# Designing a minibinder for a thiamine-binding domain protein

The target was a thiamine-binding protein domain-containing protein from Bacteroidota.

Target sequence: MNHKVNLAIQVLPTTEHTHPYEIIDKVIELINQRGYNHMVCPFETVVECSMDEALKLIADIHHECYQYDTQSMLVNIKIHSHKHKDAFIDDKMAKYK

Starting binder sequence: DEEEDELEYQLEIVRKIKKLAKKNGWRVRIYPKDDIIEVQIINPKGKDVYYAPVDDDEEEEEE

Backbone model:
């Protein structure tokens, strides 16, 4: 699986003390550090990466979020993929140019 | 043909997600819809997460 997917990821942590926005900011920061093309949206962040990179990112986000006083976490994910071509954020945004 | 190729590609992605979830002990719900796969990851440490516990998908039961 070499083609890029669009990974939309929404993290909904439940914590005892830490404000959820701090955790969400760390998730966005982690995505930034990876250097993937991405778009931060009001409810989710959309990332362009390979499927293997997406799986690793999901696992890394899970690990990062549990560095905090996280009691539970719901992660909502959408994956848009094509076998024979990349999925691009720009293609979805083209009608807003 | 190409439609079957795309379906098989989606199923391969579903298998990779199931493998990751099994490795980490996560509960997951996976809903393939057209060319988009929706996934909910429900963390097992969160025993107090009490929302819509079970939709045993045929894909999780495939093998």
């Amino acid at each position: 699986m070499n083609h890029k997917v669009n990974l939309a990821i929404q993290v909904l942590p439940t914590t005892e003390h830490t404000h959820p926005y701090e955790i969400i900011d760390k998730v966005i920061e982690l995505i930034n550090q990876r250097g993937y093309n991405h778009m931060v949206c009001p409810f989710e962040t959309v990332v362009e990466c390979s499927m293997d990179e997406a799986l690793k990112l999901i696992a890394d986000i899970h690990h990062e979020c549990y560095q905090y006083d996280t009691q539970s976490m719901l992660v909502n994910i959408k994956i848009h993929s094509h076998k024979h071509k990349d999925a691009f954020i720009d293609d979805k945004m083209a009608k807003y140019k | 043909d190409e439609e079957e190729d795309e379906l098989e590609y989606q199923l391969e992605i579903v298998r990779k997600i199931k493998k990751l979830a099994k490795k980490n002990g996560w509960r997951v719900r996976i809903y393939p819809k057209d060319d988009i796969i929706e996934v909910q990851i429900i963390n097992p440490k969160g025993k107090d997460v009490y929302y819509a516990p079970v939709d045993d998908d045929e894909e999780e039961e495939e093998e």

All complexes were modeled and all binding outcomes predicted from them, with nothing measured.

## The first helix and the loop beyond it

Round 1 combined the binder swaps E6Q, W26I and V49F, and the predicted interface was less stable. In the first helix, Q6 hydrogen-bonded to the backbone of target S81 and K83 but lacked the glutamate's packing against target H82 and K83. In the following loop, W26 had covered target I58, A59 and H62, whereas the smaller isoleucine reached only H62 and could not hydrogen-bond to it. Binder F49 picked up target Q71. Losing the broad indole ring may have hurt, but the swaps were not separated.

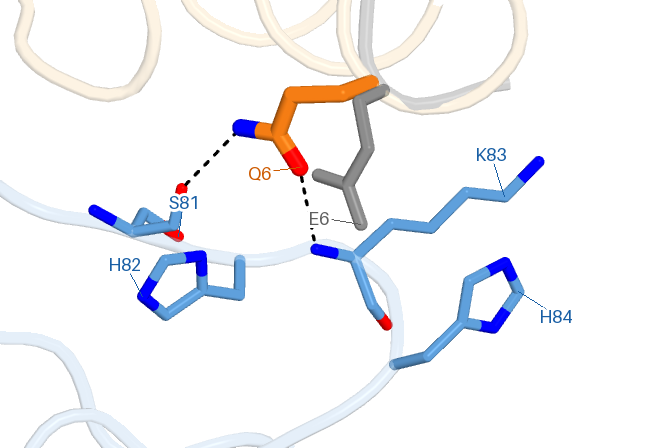
E6Q beside target S81, H82, K83 and H84, with the old side chain gray, the new one orange and target residues blue. Only one of the repeated predictions is pictured each time, with dashes for its possible hydrogen bonds; the text goes by what most predictions agree on, which may be fewer bonds.

Round 2 tried I13L alone, and the predicted outcome for target engagement was a loss. In the helix, isoleucine had touched target M1 and M51, while leucine kept only M51. Binder Y9, E12 and K16 also lost target M1, suggesting that side-chain branching here helped seat the helix. The starting sequence remained the working design.

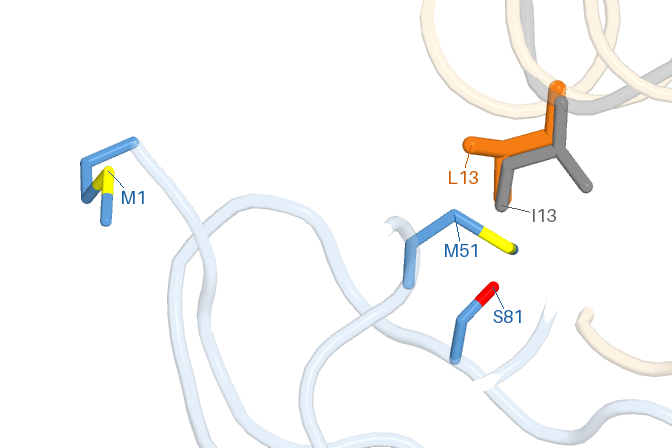
I13L near target M1, M51 and S81.

## The paired strand and its neighboring helix

Round 3 made N43S, which seemed to favor complex formation in the model. Near the end of the binder's second strand, asparagine had hydrogen-bonded to target H62 and rested against H62 and Y66. Serine gave up H62 but added side-chain and backbone hydrogen bonds to Y66, while staying paired with target M73. Its short, hydroxyl-bearing side chain probably fitted better beside the tyrosine. N43S entered the working design.

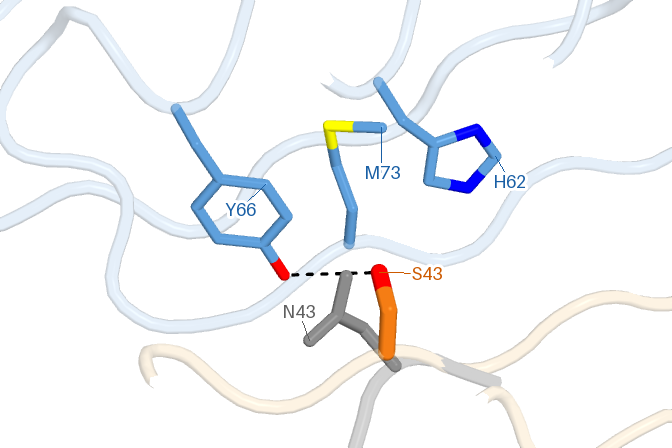
N43S among target H62, Y66 and M73.

Round 4 combined I13L, K16D and E38R, and the predicted interface was far less stable. Binder I13 had touched target M1 and M51, K16 had formed a salt bridge with target D52, and E38, on the strand, had grazed target I77 and K78. The variant could not be placed reliably, so its contacts were unknown. Aspartate might have been repelled by target D52, but I13L had already been unfavorable alone. None of the swaps was kept.

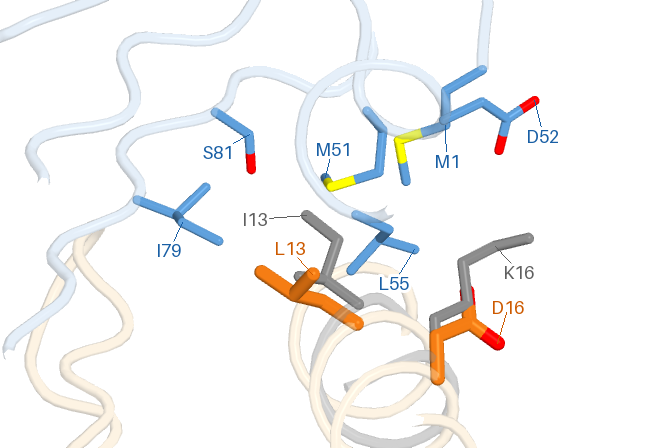
I13L and K16D with target M1, M51, D52, L55, I79 and S81.

Round 5 tried Y9L, K16L and D35S, for a predicted loss in engagement. Both helix leucines preserved the earlier packing partners, but uncharged L16 could not form the salt bridge to target D52. In the loop before the second strand, S35 retained hydrogen bonds to target H80 and S81 while losing packing against H80. Binder E6 also lost its packing against target H82 and K83. Any of these changes could have contributed, and the set was dropped.

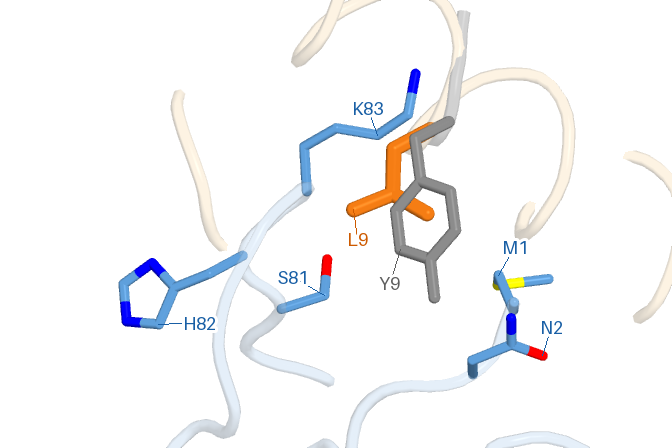
Y9L beside target M1, N2, S81, H82 and K83.

Round 6 made P44I, which was predicted to favor complex formation relative to the working design. Both residues only brushed target Y66, Q71 and S72. Elsewhere, binder D35 gained target H82 and binder Q40 gained target L74, while binder L20 lost target I58. Proline constrains the backbone and β-branched residues suit strands, so the benefit may have come from strand geometry. P44I was carried forward.

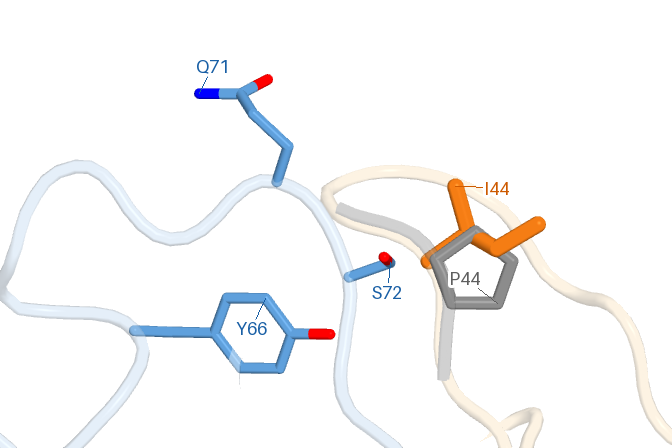
P44I near target Y66, Q71 and S72.

Round 7 tried K16R, and the modeled interface was plausibly as stable as before. Arginine preserved the positive charge, the salt bridge to target D52 and the packing against target L55. It lacked lysine's contact with target M1, and binder Q40 lost target L74, apparently at little cost. The working design kept lysine.

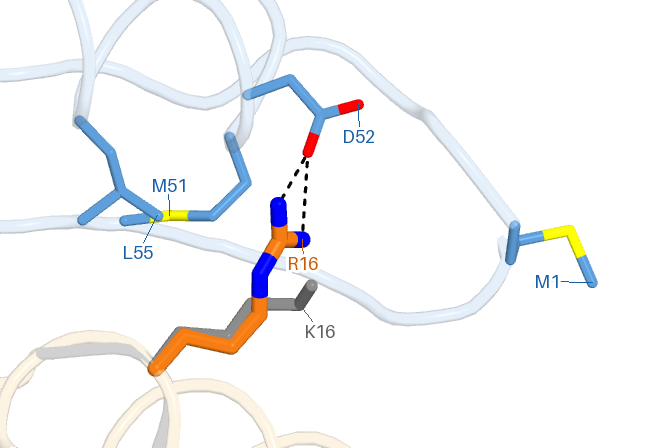
K16R with target M1, M51, D52 and L55.

## The flanking loops and the strand's side chains

Round 8 combined E6G, I36L and I37F, with essentially no change in predicted engagement. G6 lost target H82 and K83, and both L36 and binder D35 loosened their contact with target H80. F37 kept its backbone pairing with target I79, which required no particular side-chain group. New hydrogen bonds from binder Y9 to target H3 and S81 may have offset the losses. The swaps were not retained.

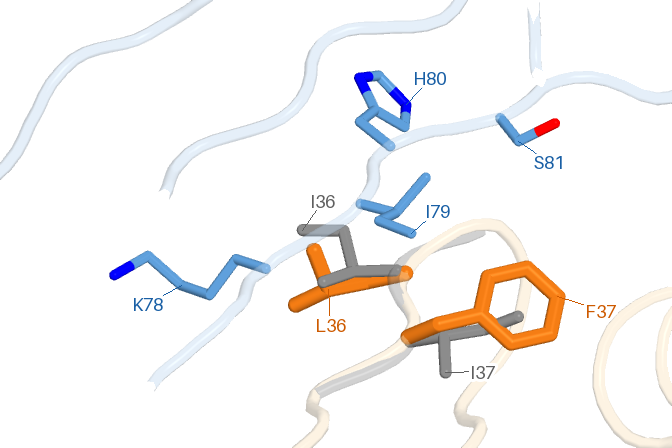
I37F and I36L alongside target K78, I79, H80 and S81.

Round 9 made W26R, which seemed to strongly disfavor complex formation in the model. Tryptophan had lain across I58, A59 and H62 on a target helix, whereas arginine found no lasting contact. Binder K16 also lost its salt bridge to target D52, and new contacts from binder L20, E38 and Q40 did not compensate. This single swap suggested that the largely nonpolar patch suited a broad ring much better than a flexible, charged chain. W26 stayed.

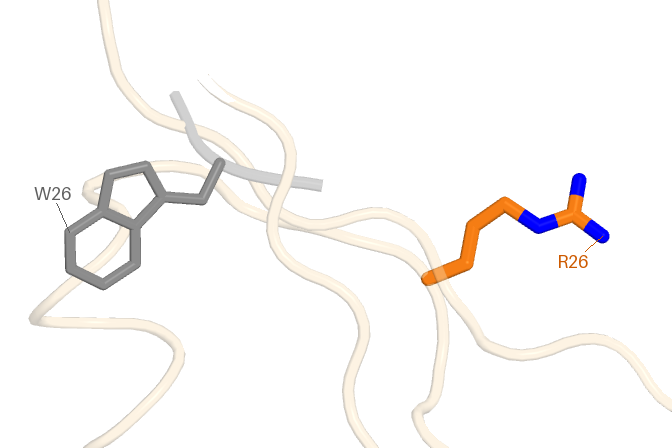
W26R, with the earlier binder overlaid on the new pose.

Round 10 combined E6Q, E38Q and I44V, and the predicted interface was more stable. Q6 traded packing against target H82 and K83 for an added hydrogen bond to the backbone of target S81, keeping the one to K83. Unlike glutamate, glutamine can donate hydrogen bonds through its side chain. On the strand, Q38 and V44 remained as peripheral as their predecessors. E6Q had also appeared in the unfavorable first round, and no swap could be credited alone. All three joined the working design.

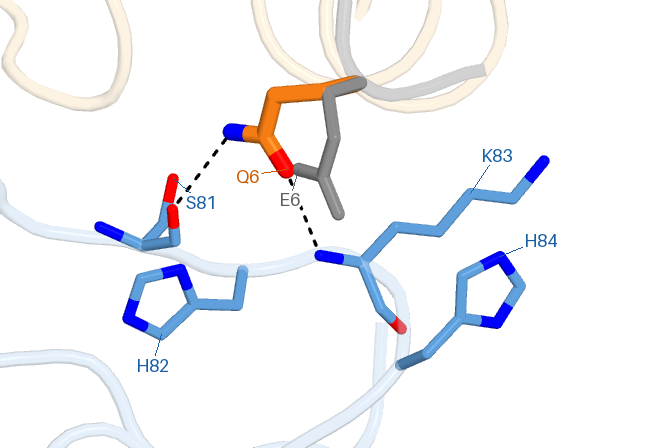
E6Q next to target S81, H82, K83 and H84.

## The interface center and the helix ends

Round 11 tried I41L, and predicted engagement was about unchanged. Leucine preserved the strand's backbone bond to target V75 and its packing against target I77, but lost target H62. Binder D5 gained a salt bridge to target K83. Either aliphatic side chain appeared adequate here, and I41 stayed.

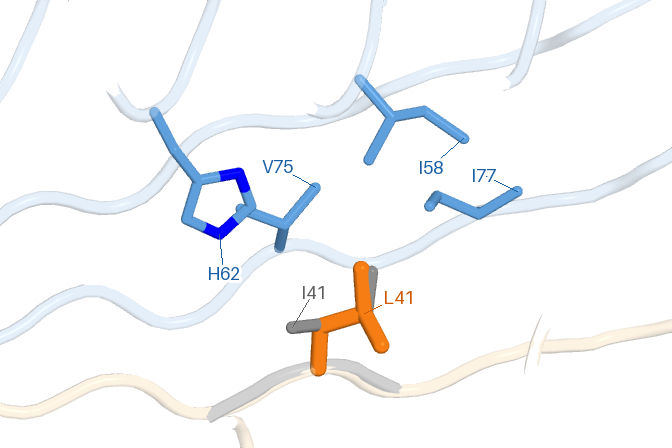
I41L among target I58, H62, V75 and I77.

Round 12 repeated K16R, which seemed to leave modeled complex formation unaffected. In this working design, lysine touched target M1 and L55 but no longer paired with target D52. Arginine kept those contacts and restored the salt bridge, suggesting that the bridge itself added little here. The swap was not kept.

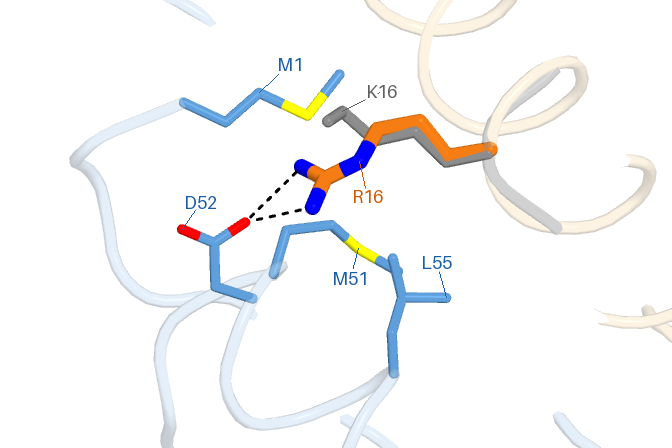
K16R beside target M1, M51, D52 and L55.

Round 13 made N24E, and the predicted interface was about as stable as before. At the helix's far end, asparagine had lacked a consistent partner, while the longer glutamate hydrogen-bonded to target H63. Such a peripheral bond may merely have replaced bonds to water. N24 remained.

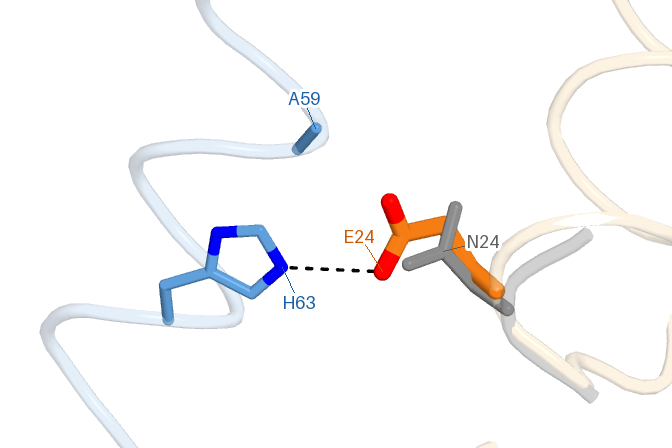
N24E near target A59 and H63.

Round 14 tried D5E, with no real change in computed engagement. Near the helix's start, aspartate had skimmed target K83 and H84. Glutamate, with the same charge and more reach, hydrogen-bonded to H84. Competition from water may again have canceled the benefit, and D5 stayed.

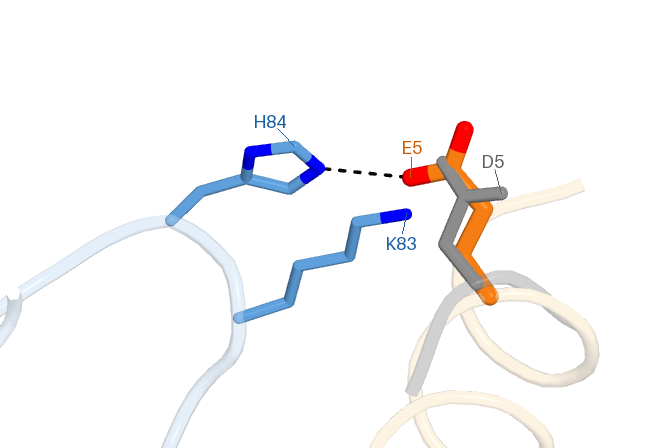
D5E beside target K83 and H84.

## Along the strand pairing

Round 15 combined D5E, I41F and S43G, which together were predicted to disfavor complex formation. E5 again bonded to target H84. The bulkier F41 reached target I58, while binder W26 lost I58 and gained target H63. G43 kept its backbone bonds but lost serine's side-chain hydrogen bond and packing with target Y66. Since D5E alone had been neutral, crowding by phenylalanine or loss of the serine hydroxyl seemed likelier causes, though neither was isolated. The set was dropped.

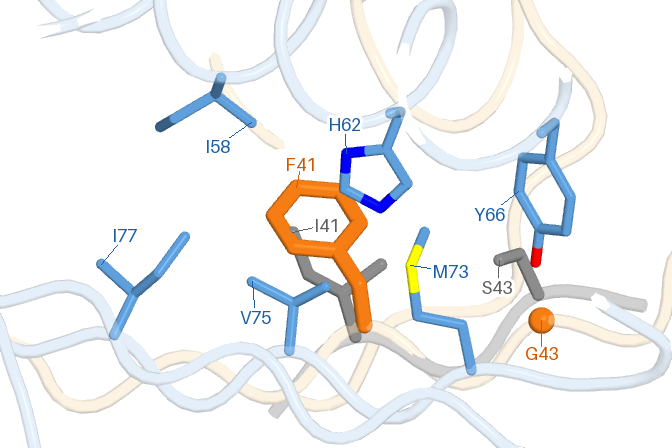
I41F and S43G with target I58, H62, Y66, M73, V75 and I77.

Round 16 tried E12Q, I37V and Q38R, and the modeled interface was plausibly as stable as before. In the helix, Q12 still rested against target M1. On the strand, V37 stayed paired with target I79, and R38 only grazed target I77 and K78, as glutamine had. These positions apparently tolerated the changes in charge and size, and the working design stood.

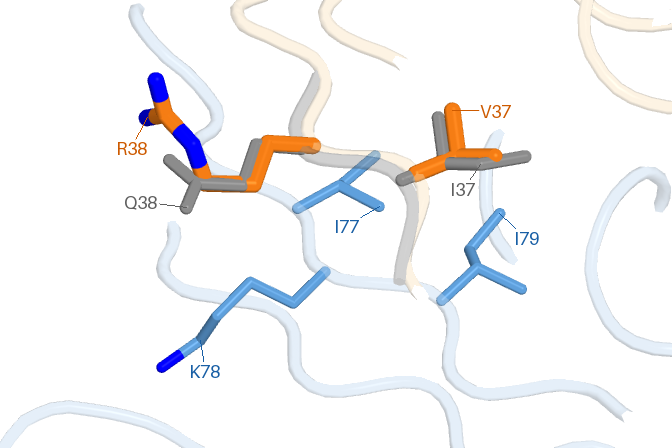
I37V and Q38R alongside target I77, K78 and I79.

## What this target wants from a binder

The best design came from round 10 and carried E6Q, E38Q, N43S and P44V relative to the start. Its predicted binding was far better than the starting binder's, and its interface was modeled with confidence.

Final binder sequence: DEEEDQLEYQLEIVRKIKKLAKKNGWRVRIYPKDDIIQVQIISVKGKDVYYAPVDDDEEEEEE

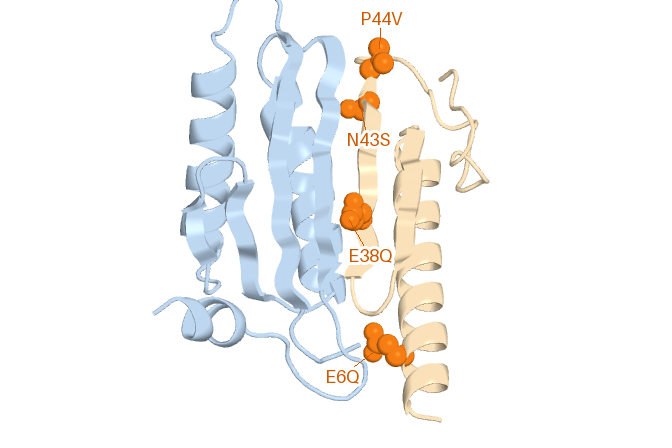
The whole final complex, with the target pale blue, the binder pale orange and side chains that differ from the start as orange spheres.

The predictions favored a binder strand whose positions 37, 39, 41, 43 and 45 paired through the backbone with target I79, I77, V75, M73 and Q71. Aliphatic side chains at binder 39 and 41 covered target I77, and serine at 43 suited target Y66. Binder 44 did better with a β-branched residue than with proline.

Beside that strand, the favored binder placed W26 over target I58, A59 and H62, I13 against target M1 and M51, and L20 against target L55. Either lysine or arginine served at binder 16. Binder Q6, Y9 and D35 met the target's H80 to K83 segment through hydrogen bonds and packing, although that region tolerated some rearrangement.

The predictions argued most directly against arginine at binder 26 and leucine at 13. Combinations that shrank residue 26, removed the positive charge at 16, or paired phenylalanine at 41 with glycine at 43 also fared worse. Extra hydrogen bonds from binder 5 or 24 brought no predicted gain.